The target is a bacterial protein of the uracil DNA glycosylase superfamily, possibly a single domain of it. The site is largely helical, with adjoining loops and strands.

Target sequence: MPTLSQIKNAIMADPQNRTFTERGIEPLFAAPTSARINIVGQAPGVKAEQTRLYWNDKSGDRLREWLGVDREIFYHSDLFAVIPMDFYYPGKGKSGDLPPRKGFAEKWHPHILADLPNIELTILIGHYAQKYYLPENTLNVTETVKIT

The binder is an antibody Fv whose heavy chain (HC) and light chain (LC) are each numbered sequentially. Residues without a chain label belong to the target.

Starting design: VH: DVQLQESGPSLVKPSQTLSLTCSVTGDSIRNMIWSWIRKFPGNRLEYMGFVNHYGKPSYNPSLKSRISITRDTSKNQYYLDLNSVTTEDTATYYCANFHLEYWGQGTLVTVSA VL: DIVLTQSPATLSVTPGNSVSLSCRASQSVINILHWYQQKSHESPRLLIKYASTLESGIPSRFSGSGSGTDFTLSINSVETEDFGMYFCQQGFLMPYTFGGGTKLEIK

Here is the predicted structure of the unmutated complex.
């Protein structure tokens, strides 16, 4: 869609993302109009950033196993939208990766989701995704799956 | 073809709650994001907020203590409630999709004693 | 809030001539700036999205340009149906905001 390219260009031009853009790092997300399943994770990991491919790590191996799909179907079938809480790897903290940046999803997710009319199922992975999408959430921080 | 239509009272007394309905036909509201906008006398437009496809709203901070945007997917409708209105809330109210491509016809709501 | 300042407030033009309408933002909206037309007793009509993309069904005499803080809507060879109000709107940061409008009227 022309609109999706313009949103991607706006993300890359946002001063908040300047250091990523200057390093040649593009935002990692997928939003094919035909997508029926939306996967909302927290943020790409370092391997996803390095390979320029979302969910290209051990967590992605587990996710595809849970979904019952191989890499060909996951990346190339256009069945999936992949719209994490931050489209960039936020870096490493003391005990793991840093959390997704505050405000990123609030700024960008409405623009992307508004053009996905065919979503039938949304998978919310992790506390940040659940907090953003669910109105009053007391759910366990380990995992929640929601069907739309 | 998506069509939106506002409905509700045209006259509301100060301190009451203004309640409007947007009826959507031609597509389901379930997987889209829906907005409310108002136009004051003198051609000033104000974006009021939206409700996302999971029912979670986002509001203009200037209204956040008074506004509620909700939806009912079984009726294919979404709603605006604005509490404690004053004469300054007199405006034409529009419903629209998130991209503001599809607009209702607008409904004039007058707040007067 | 991001303030959008439109100028001029009123623009008088003879049909067939070309015009440009200005929208200036108080801070960068990158390219997330949209243009609407509103005629008397009608709802707003989207013309241009993302500064320069013509909405489907809008005549090619309309075009948009600019980025950051300065944006322009251009109408080549204005037609009689083009008279009315024109608004810019930013969708970058909530609350999204509209400009005060430019009235396009026959000279």

All structures and binding outcomes here are computed predictions, and none has been measured. Each candidate is built on and compared with the template, the best design up to that point.

The first candidate changes HC tyrosine 54 to lysine and HC lysine 56 to arginine, and predicted affinity decreases. HC Tyr54 hydrogen bonds to Thr122 and rests against it and Tyr133, whereas lysine keeps only a Thr122 contact. HC Arg56 still touches Tyr132 and bonds to its backbone, trading a backbone bond at Lys131 for one at Leu134. Losing the ring is the likelier cost, despite new contacts nearby.

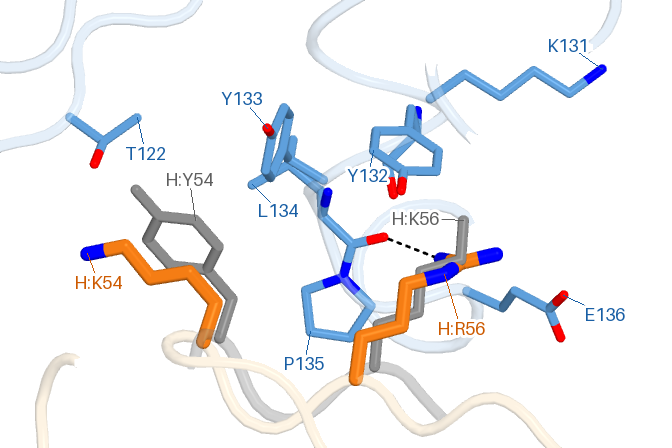
HC tyrosine 54 to lysine and lysine 56 to arginine near Thr122, Tyr132 and Tyr133, with old side chains gray, new ones orange and target residues blue. Dashes in these pictures mark polar contacts in a single prediction; the text follows the consensus of the predictions, so the two can differ.

Replacing HC phenylalanine 98 with leucine and LC tyrosine 50 with isoleucine is predicted to be strongly deleterious. In the template, HC Phe98 lies against Pro110, His111 and Ala114, and LC Tyr50 against Gln6 and Ile7. The candidate cannot be placed reliably on the target, so its contacts offer no explanation.

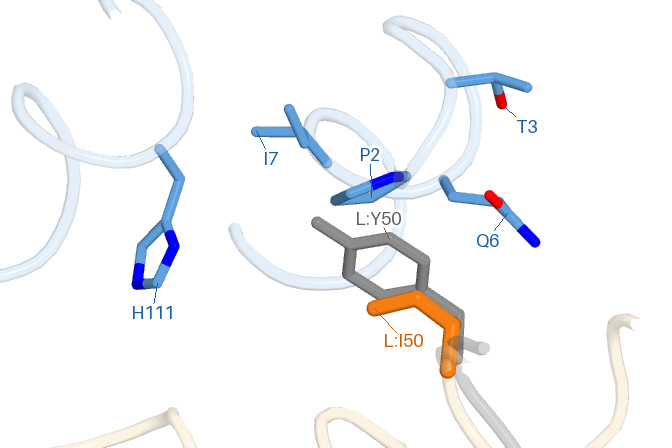
LC tyrosine 50 to isoleucine, near Thr3, Gln6 and Ile7.

With LC isoleucine 30 changed to threonine, predicted affinity increases. Threonine retains the contacts with Ala10 and Ala13 but no longer reaches Asp14, and LC Ile32 gains a contact with His111. A smaller, more polar side chain may be easier to accommodate beside the acidic Asp14. This candidate becomes the template.

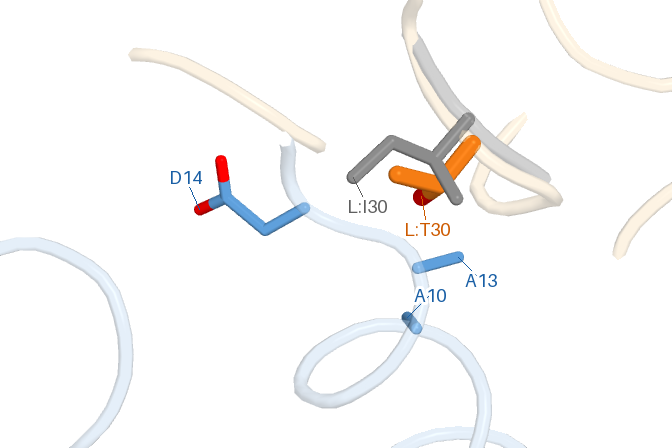
LC isoleucine 30 to threonine, beside Ala10, Ala13 and Asp14.

Changing HC phenylalanine 98 to leucine along with LC tyrosine 50 to phenylalanine sharply decreases predicted affinity. LC Phe50 preserves the tyrosine's contacts with Thr3, Gln6 and Ile7. HC Leu98, however, reaches only Pro110, while HC Asn31 loses Pro117 and HC Ile33 loses Ala114. Leucine probably cannot cover the helix surface as the flat ring does.

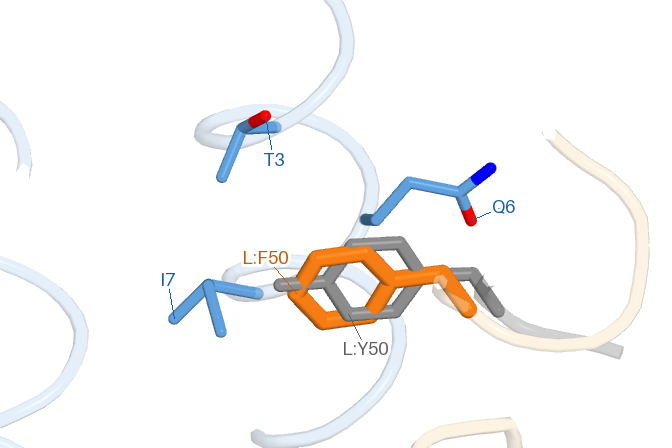
LC tyrosine 50 to phenylalanine, beside Thr3, Gln6 and Ile7.

The next candidate pairs HC tyrosine 54 to lysine with LC tyrosine 50 to leucine, and predicted affinity falls steeply. HC Lys54 only grazes Thr122 and Tyr133. LC Leu50 touches Pro2 and Gln6 but gives up Thr3 and Ile7, and HC His53 loses a hydrogen bond to the Leu113 backbone. Both ring losses may contribute.

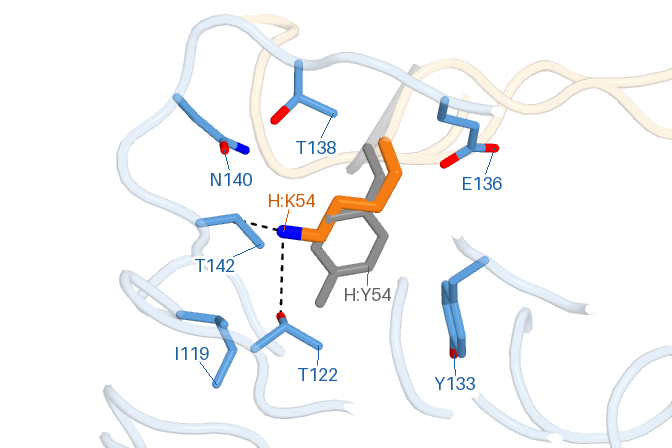
HC tyrosine 54 to lysine, near Thr122 and Tyr133.

HC arginine 30 to leucine, combined with HC phenylalanine 98 to serine, is predicted to be highly deleterious. HC Leu30 does not maintain the arginine's contact with Thr148. HC Ser98 merely brushes Ala114, leaving Pro110 and His111 without the ring, and HC Asn31 loses its bond to the Pro117 backbone. Serine appears too small and polar for this patch.

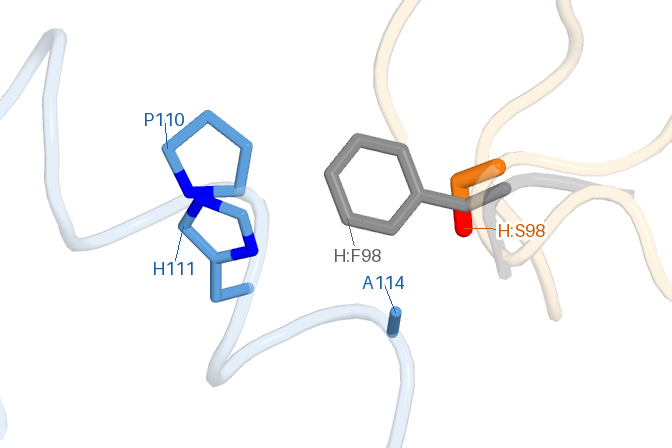
HC phenylalanine 98 to serine, near Pro110, His111 and Ala114.

Predicted affinity is essentially unchanged by HC arginine 30 to serine with HC asparagine 31 to arginine. The Thr148 contact again disappears, and HC Arg31 keeps the hydrogen bond to the Pro117 backbone without the asparagine's packing. The Thr148 contact thus seems dispensable, which points to HC Phe98 as the main loss in the preceding candidate. The template is retained.

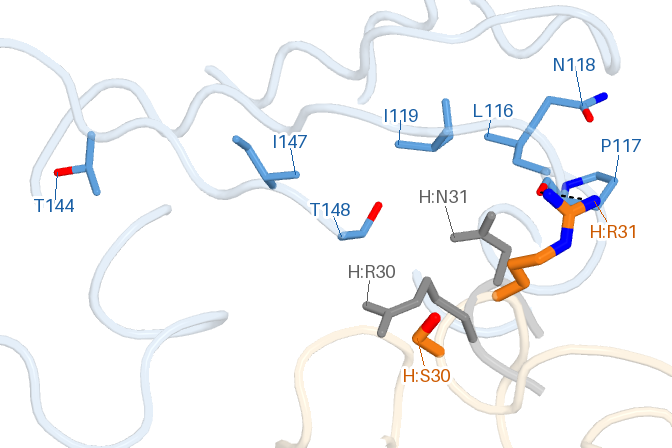
HC arginine 30 to serine and asparagine 31 to arginine, near Pro117 and Thr148.

Together, HC histidine 99 to lysine and LC leucine 93 to glutamate are predicted to be beneficial. HC Lys99 still touches Ala114 and converts the histidine's hydrogen bond with Asp115 into a salt bridge. LC Glu93 forms a salt bridge with Lys107, which leucine scarcely reached. Matching these charges plausibly outweighs a lost contact between HC Ile33 and Ala114, although neither replacement is tested alone. Both enter the template.

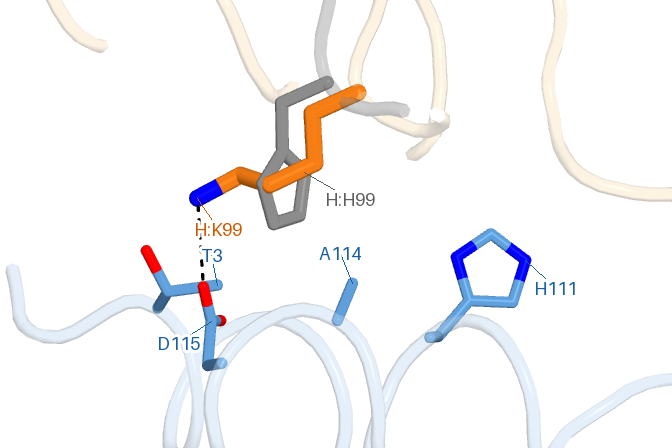
HC histidine 99 to lysine, beside Ala114 and Asp115.

HC tyrosine 54 to phenylalanine is predicted to be neutral. The hydrogen bond to Thr122 goes, but the ring remains against Thr122 and Tyr133. Set beside the lysine candidates, this suggests that the ring matters more than its hydroxyl. The template keeps tyrosine.

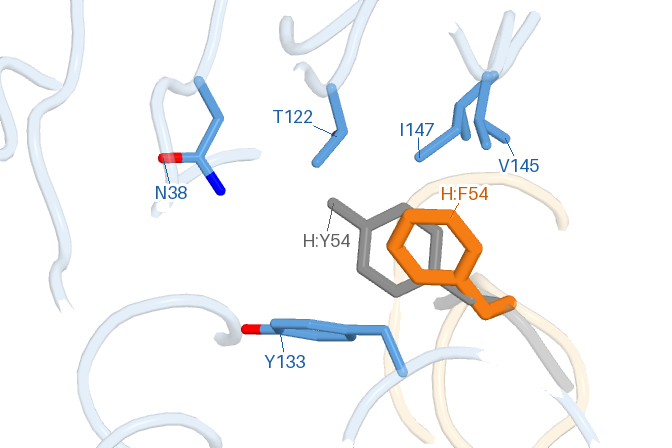
HC tyrosine 54 to phenylalanine, near Asn38, Thr122 and Tyr133.

When HC phenylalanine 50 is changed to leucine and HC phenylalanine 98 to tyrosine, predicted affinity decreases. HC Leu50 loses the ring's hold on Pro110. HC Tyr98 keeps Pro110 and His111, adds Ala114 and hydrogen bonds to His111. The lost proline packing is the more visible cost, though a penalty for burying the new hydroxyl cannot be excluded.

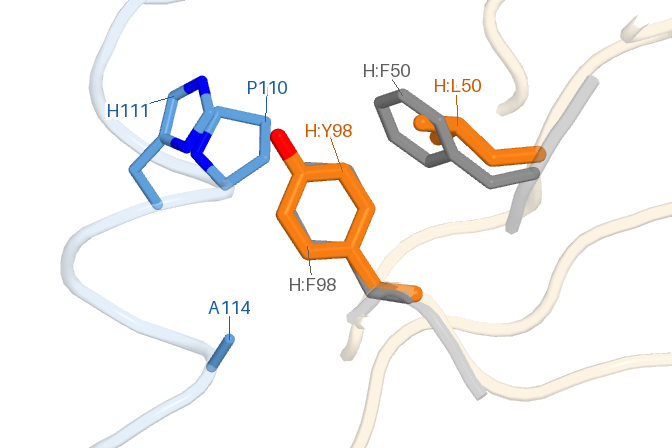
HC phenylalanine 50 to leucine and phenylalanine 98 to tyrosine, around Pro110, His111 and Ala114.

A candidate carrying HC isoleucine 33 to tyrosine and LC threonine 30 to asparagine shows a large decrease in predicted affinity. HC Tyr33 adds Leu113 to the existing Pro110 contact, but LC Asn30 retains only Ala10 and loses Ala13. LC Asn31 also loses its bond to the Gln6 backbone, and LC Ile32 its contact with His111. The bulky tyrosine may displace the Fv, or asparagine may fit the alanine surface poorly.

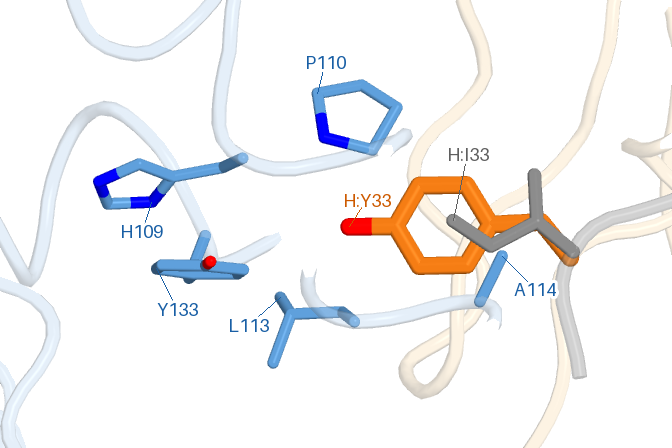
HC isoleucine 33 to tyrosine, near Pro110, Leu113 and Ala114.

HC asparagine 52 to aspartate with HC histidine 53 to glutamine increases predicted affinity. HC residue 52 hardly meets Tyr133 in either form. HC Gln53 keeps the histidine's Leu113 contact and hydrogen bonds to that residue's backbone. HC Ile33 gains Leu113 and Ala114, and HC Tyr54 bonds to Asn38. The flexible amide may let these loops settle closer, but its effect is not separated from the aspartate's. Both are carried forward.

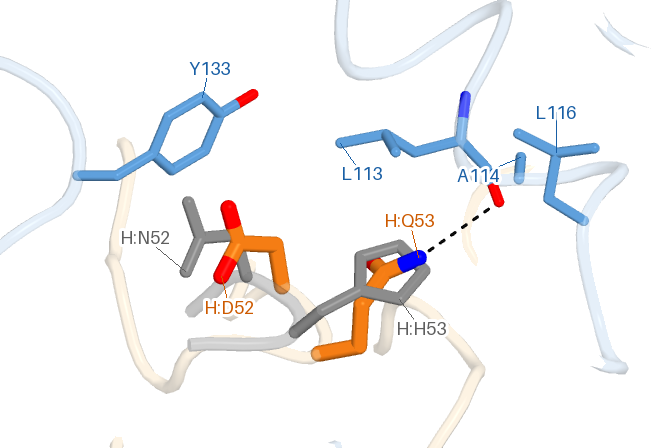
HC asparagine 52 to aspartate and histidine 53 to glutamine, near Leu113 and Tyr133.

Changing HC lysine 56 to valine leaves predicted affinity about level. Valine cannot make the side-chain hydrogen bond to the Tyr132 backbone, but it touches Tyr133 as well as Tyr132. Nonpolar contact may compensate, and a positive charge seems unnecessary here. The template stays as it is.

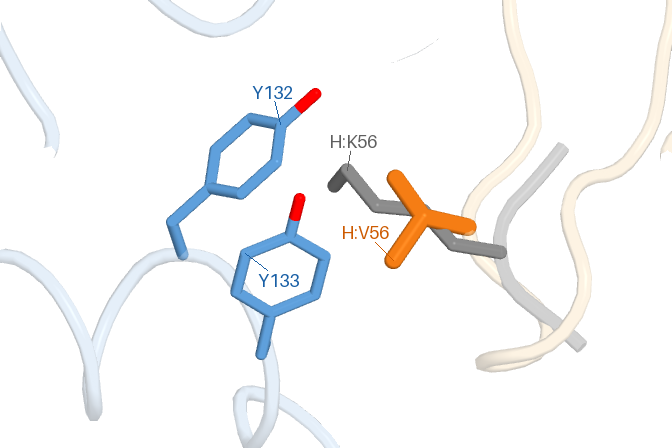
HC lysine 56 to valine, beside Tyr132 and Tyr133.

LC glycine 91 to serine and LC phenylalanine 92 to methionine are jointly predicted to be neutral. The hydrogen bond from LC residue 91 to His111 uses the binder's backbone and survives. Methionine covers Asp14, Lys107 and Trp108 as the ring did, so a long nonpolar side chain appears sufficient, although HC Lys99 loses Ala114. Neither replacement is adopted.

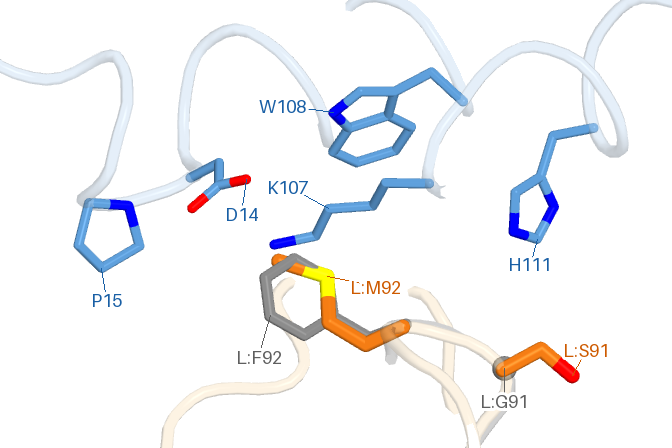
LC glycine 91 to serine and phenylalanine 92 to methionine, near Asp14, Lys107, Trp108 and His111.

For HC phenylalanine 50 to tryptophan with LC tyrosine 50 to phenylalanine, predicted affinity holds steady and the template stands. HC Trp50 still meets Pro110, and LC Phe50 still covers Thr3, Gln6 and Ile7. Both positions seem to accept another aromatic ring. This also implicates HC Leu98 in the large decrease seen when it accompanied LC Phe50.

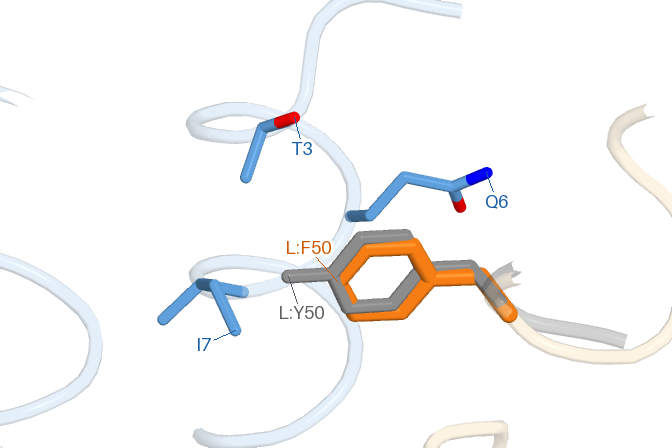
LC tyrosine 50 to phenylalanine, beside Thr3, Gln6 and Ile7.

LC phenylalanine 92 to tyrosine makes no appreciable difference to predicted affinity and is not kept. The ring stays against Asp14, Lys107 and Trp108, with new hydrogen bonds to Asp14 and Lys107. These bonds may do little more than replace those the charged residues make with water.

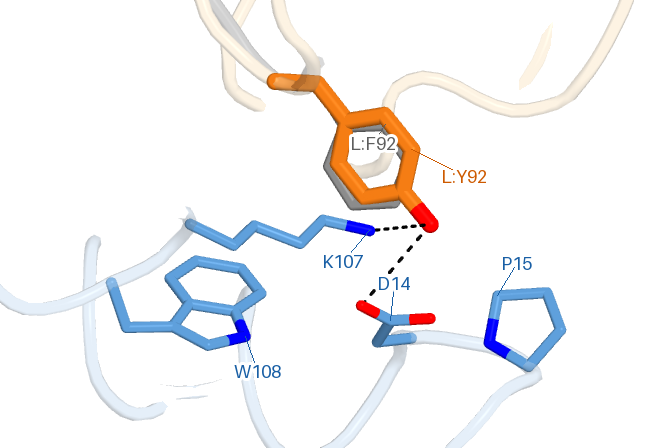
LC phenylalanine 92 to tyrosine, beside Asp14, Lys107 and Trp108.

The best design overall combines HC Asp52, HC Gln53, HC Lys99, LC Thr30 and LC Glu93. Its predicted affinity is far higher than that of the starting design, and its interface is modelled with confidence.

Final design: VH: DVQLQESGPSLVKPSQTLSLTCSVTGDSIRNMIWSWIRKFPGNRLEYMGFVDQYGKPSYNPSLKSRISITRDTSKNQYYLDLNSVTTEDTATYYCANFKLEYWGQGTLVTVSA VL: DIVLTQSPATLSVTPGNSVSLSCRASQSVTNILHWYQQKSHESPRLLIKYASTLESGIPSRFSGSGSGTDFTLSINSVETEDFGMYFCQQGFEMPYTFGGGTKLEIK

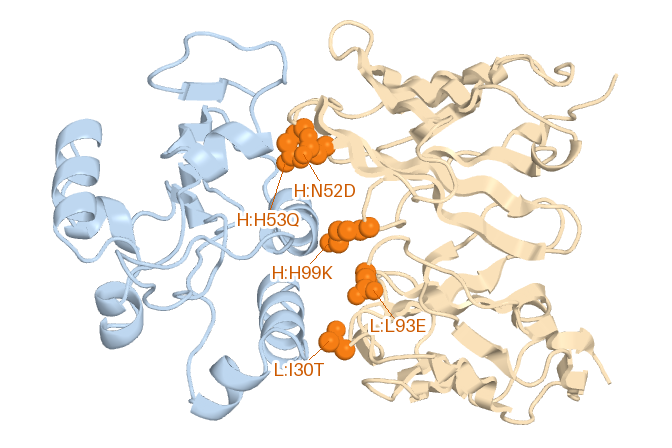
The whole final complex, with the target pale blue, the binder pale orange and side chains that differ from the start as orange spheres.

The predictions favor a binder that covers Pro110, His111 and Ala114 with HC Phe98, supported by an aromatic HC residue 50 and HC Ile33. They also favor rings at HC 54, against Thr122 and Tyr133, and at LC 50, against Thr3, Gln6 and Ile7, where the hydroxyls appear optional. Around this packing, the preferred design places HC Lys99 opposite Asp115, LC Glu93 opposite Lys107, a small LC Thr30 over Ala10 and Ala13, and HC Gln53, accompanied by HC Asp52, at the Leu113 backbone. HC 30, 31 and 56 and LC 91 appear more permissive, and LC 92 accepts several large, mostly nonpolar side chains.

The predictions argue against trading the rings at HC 50, 54 and 98 or LC 50 for non-aromatic side chains, although each such trade comes paired with another replacement. They also disfavor HC Tyr33 together with LC Asn30. An added hydrogen bond does not by itself ensure higher predicted affinity.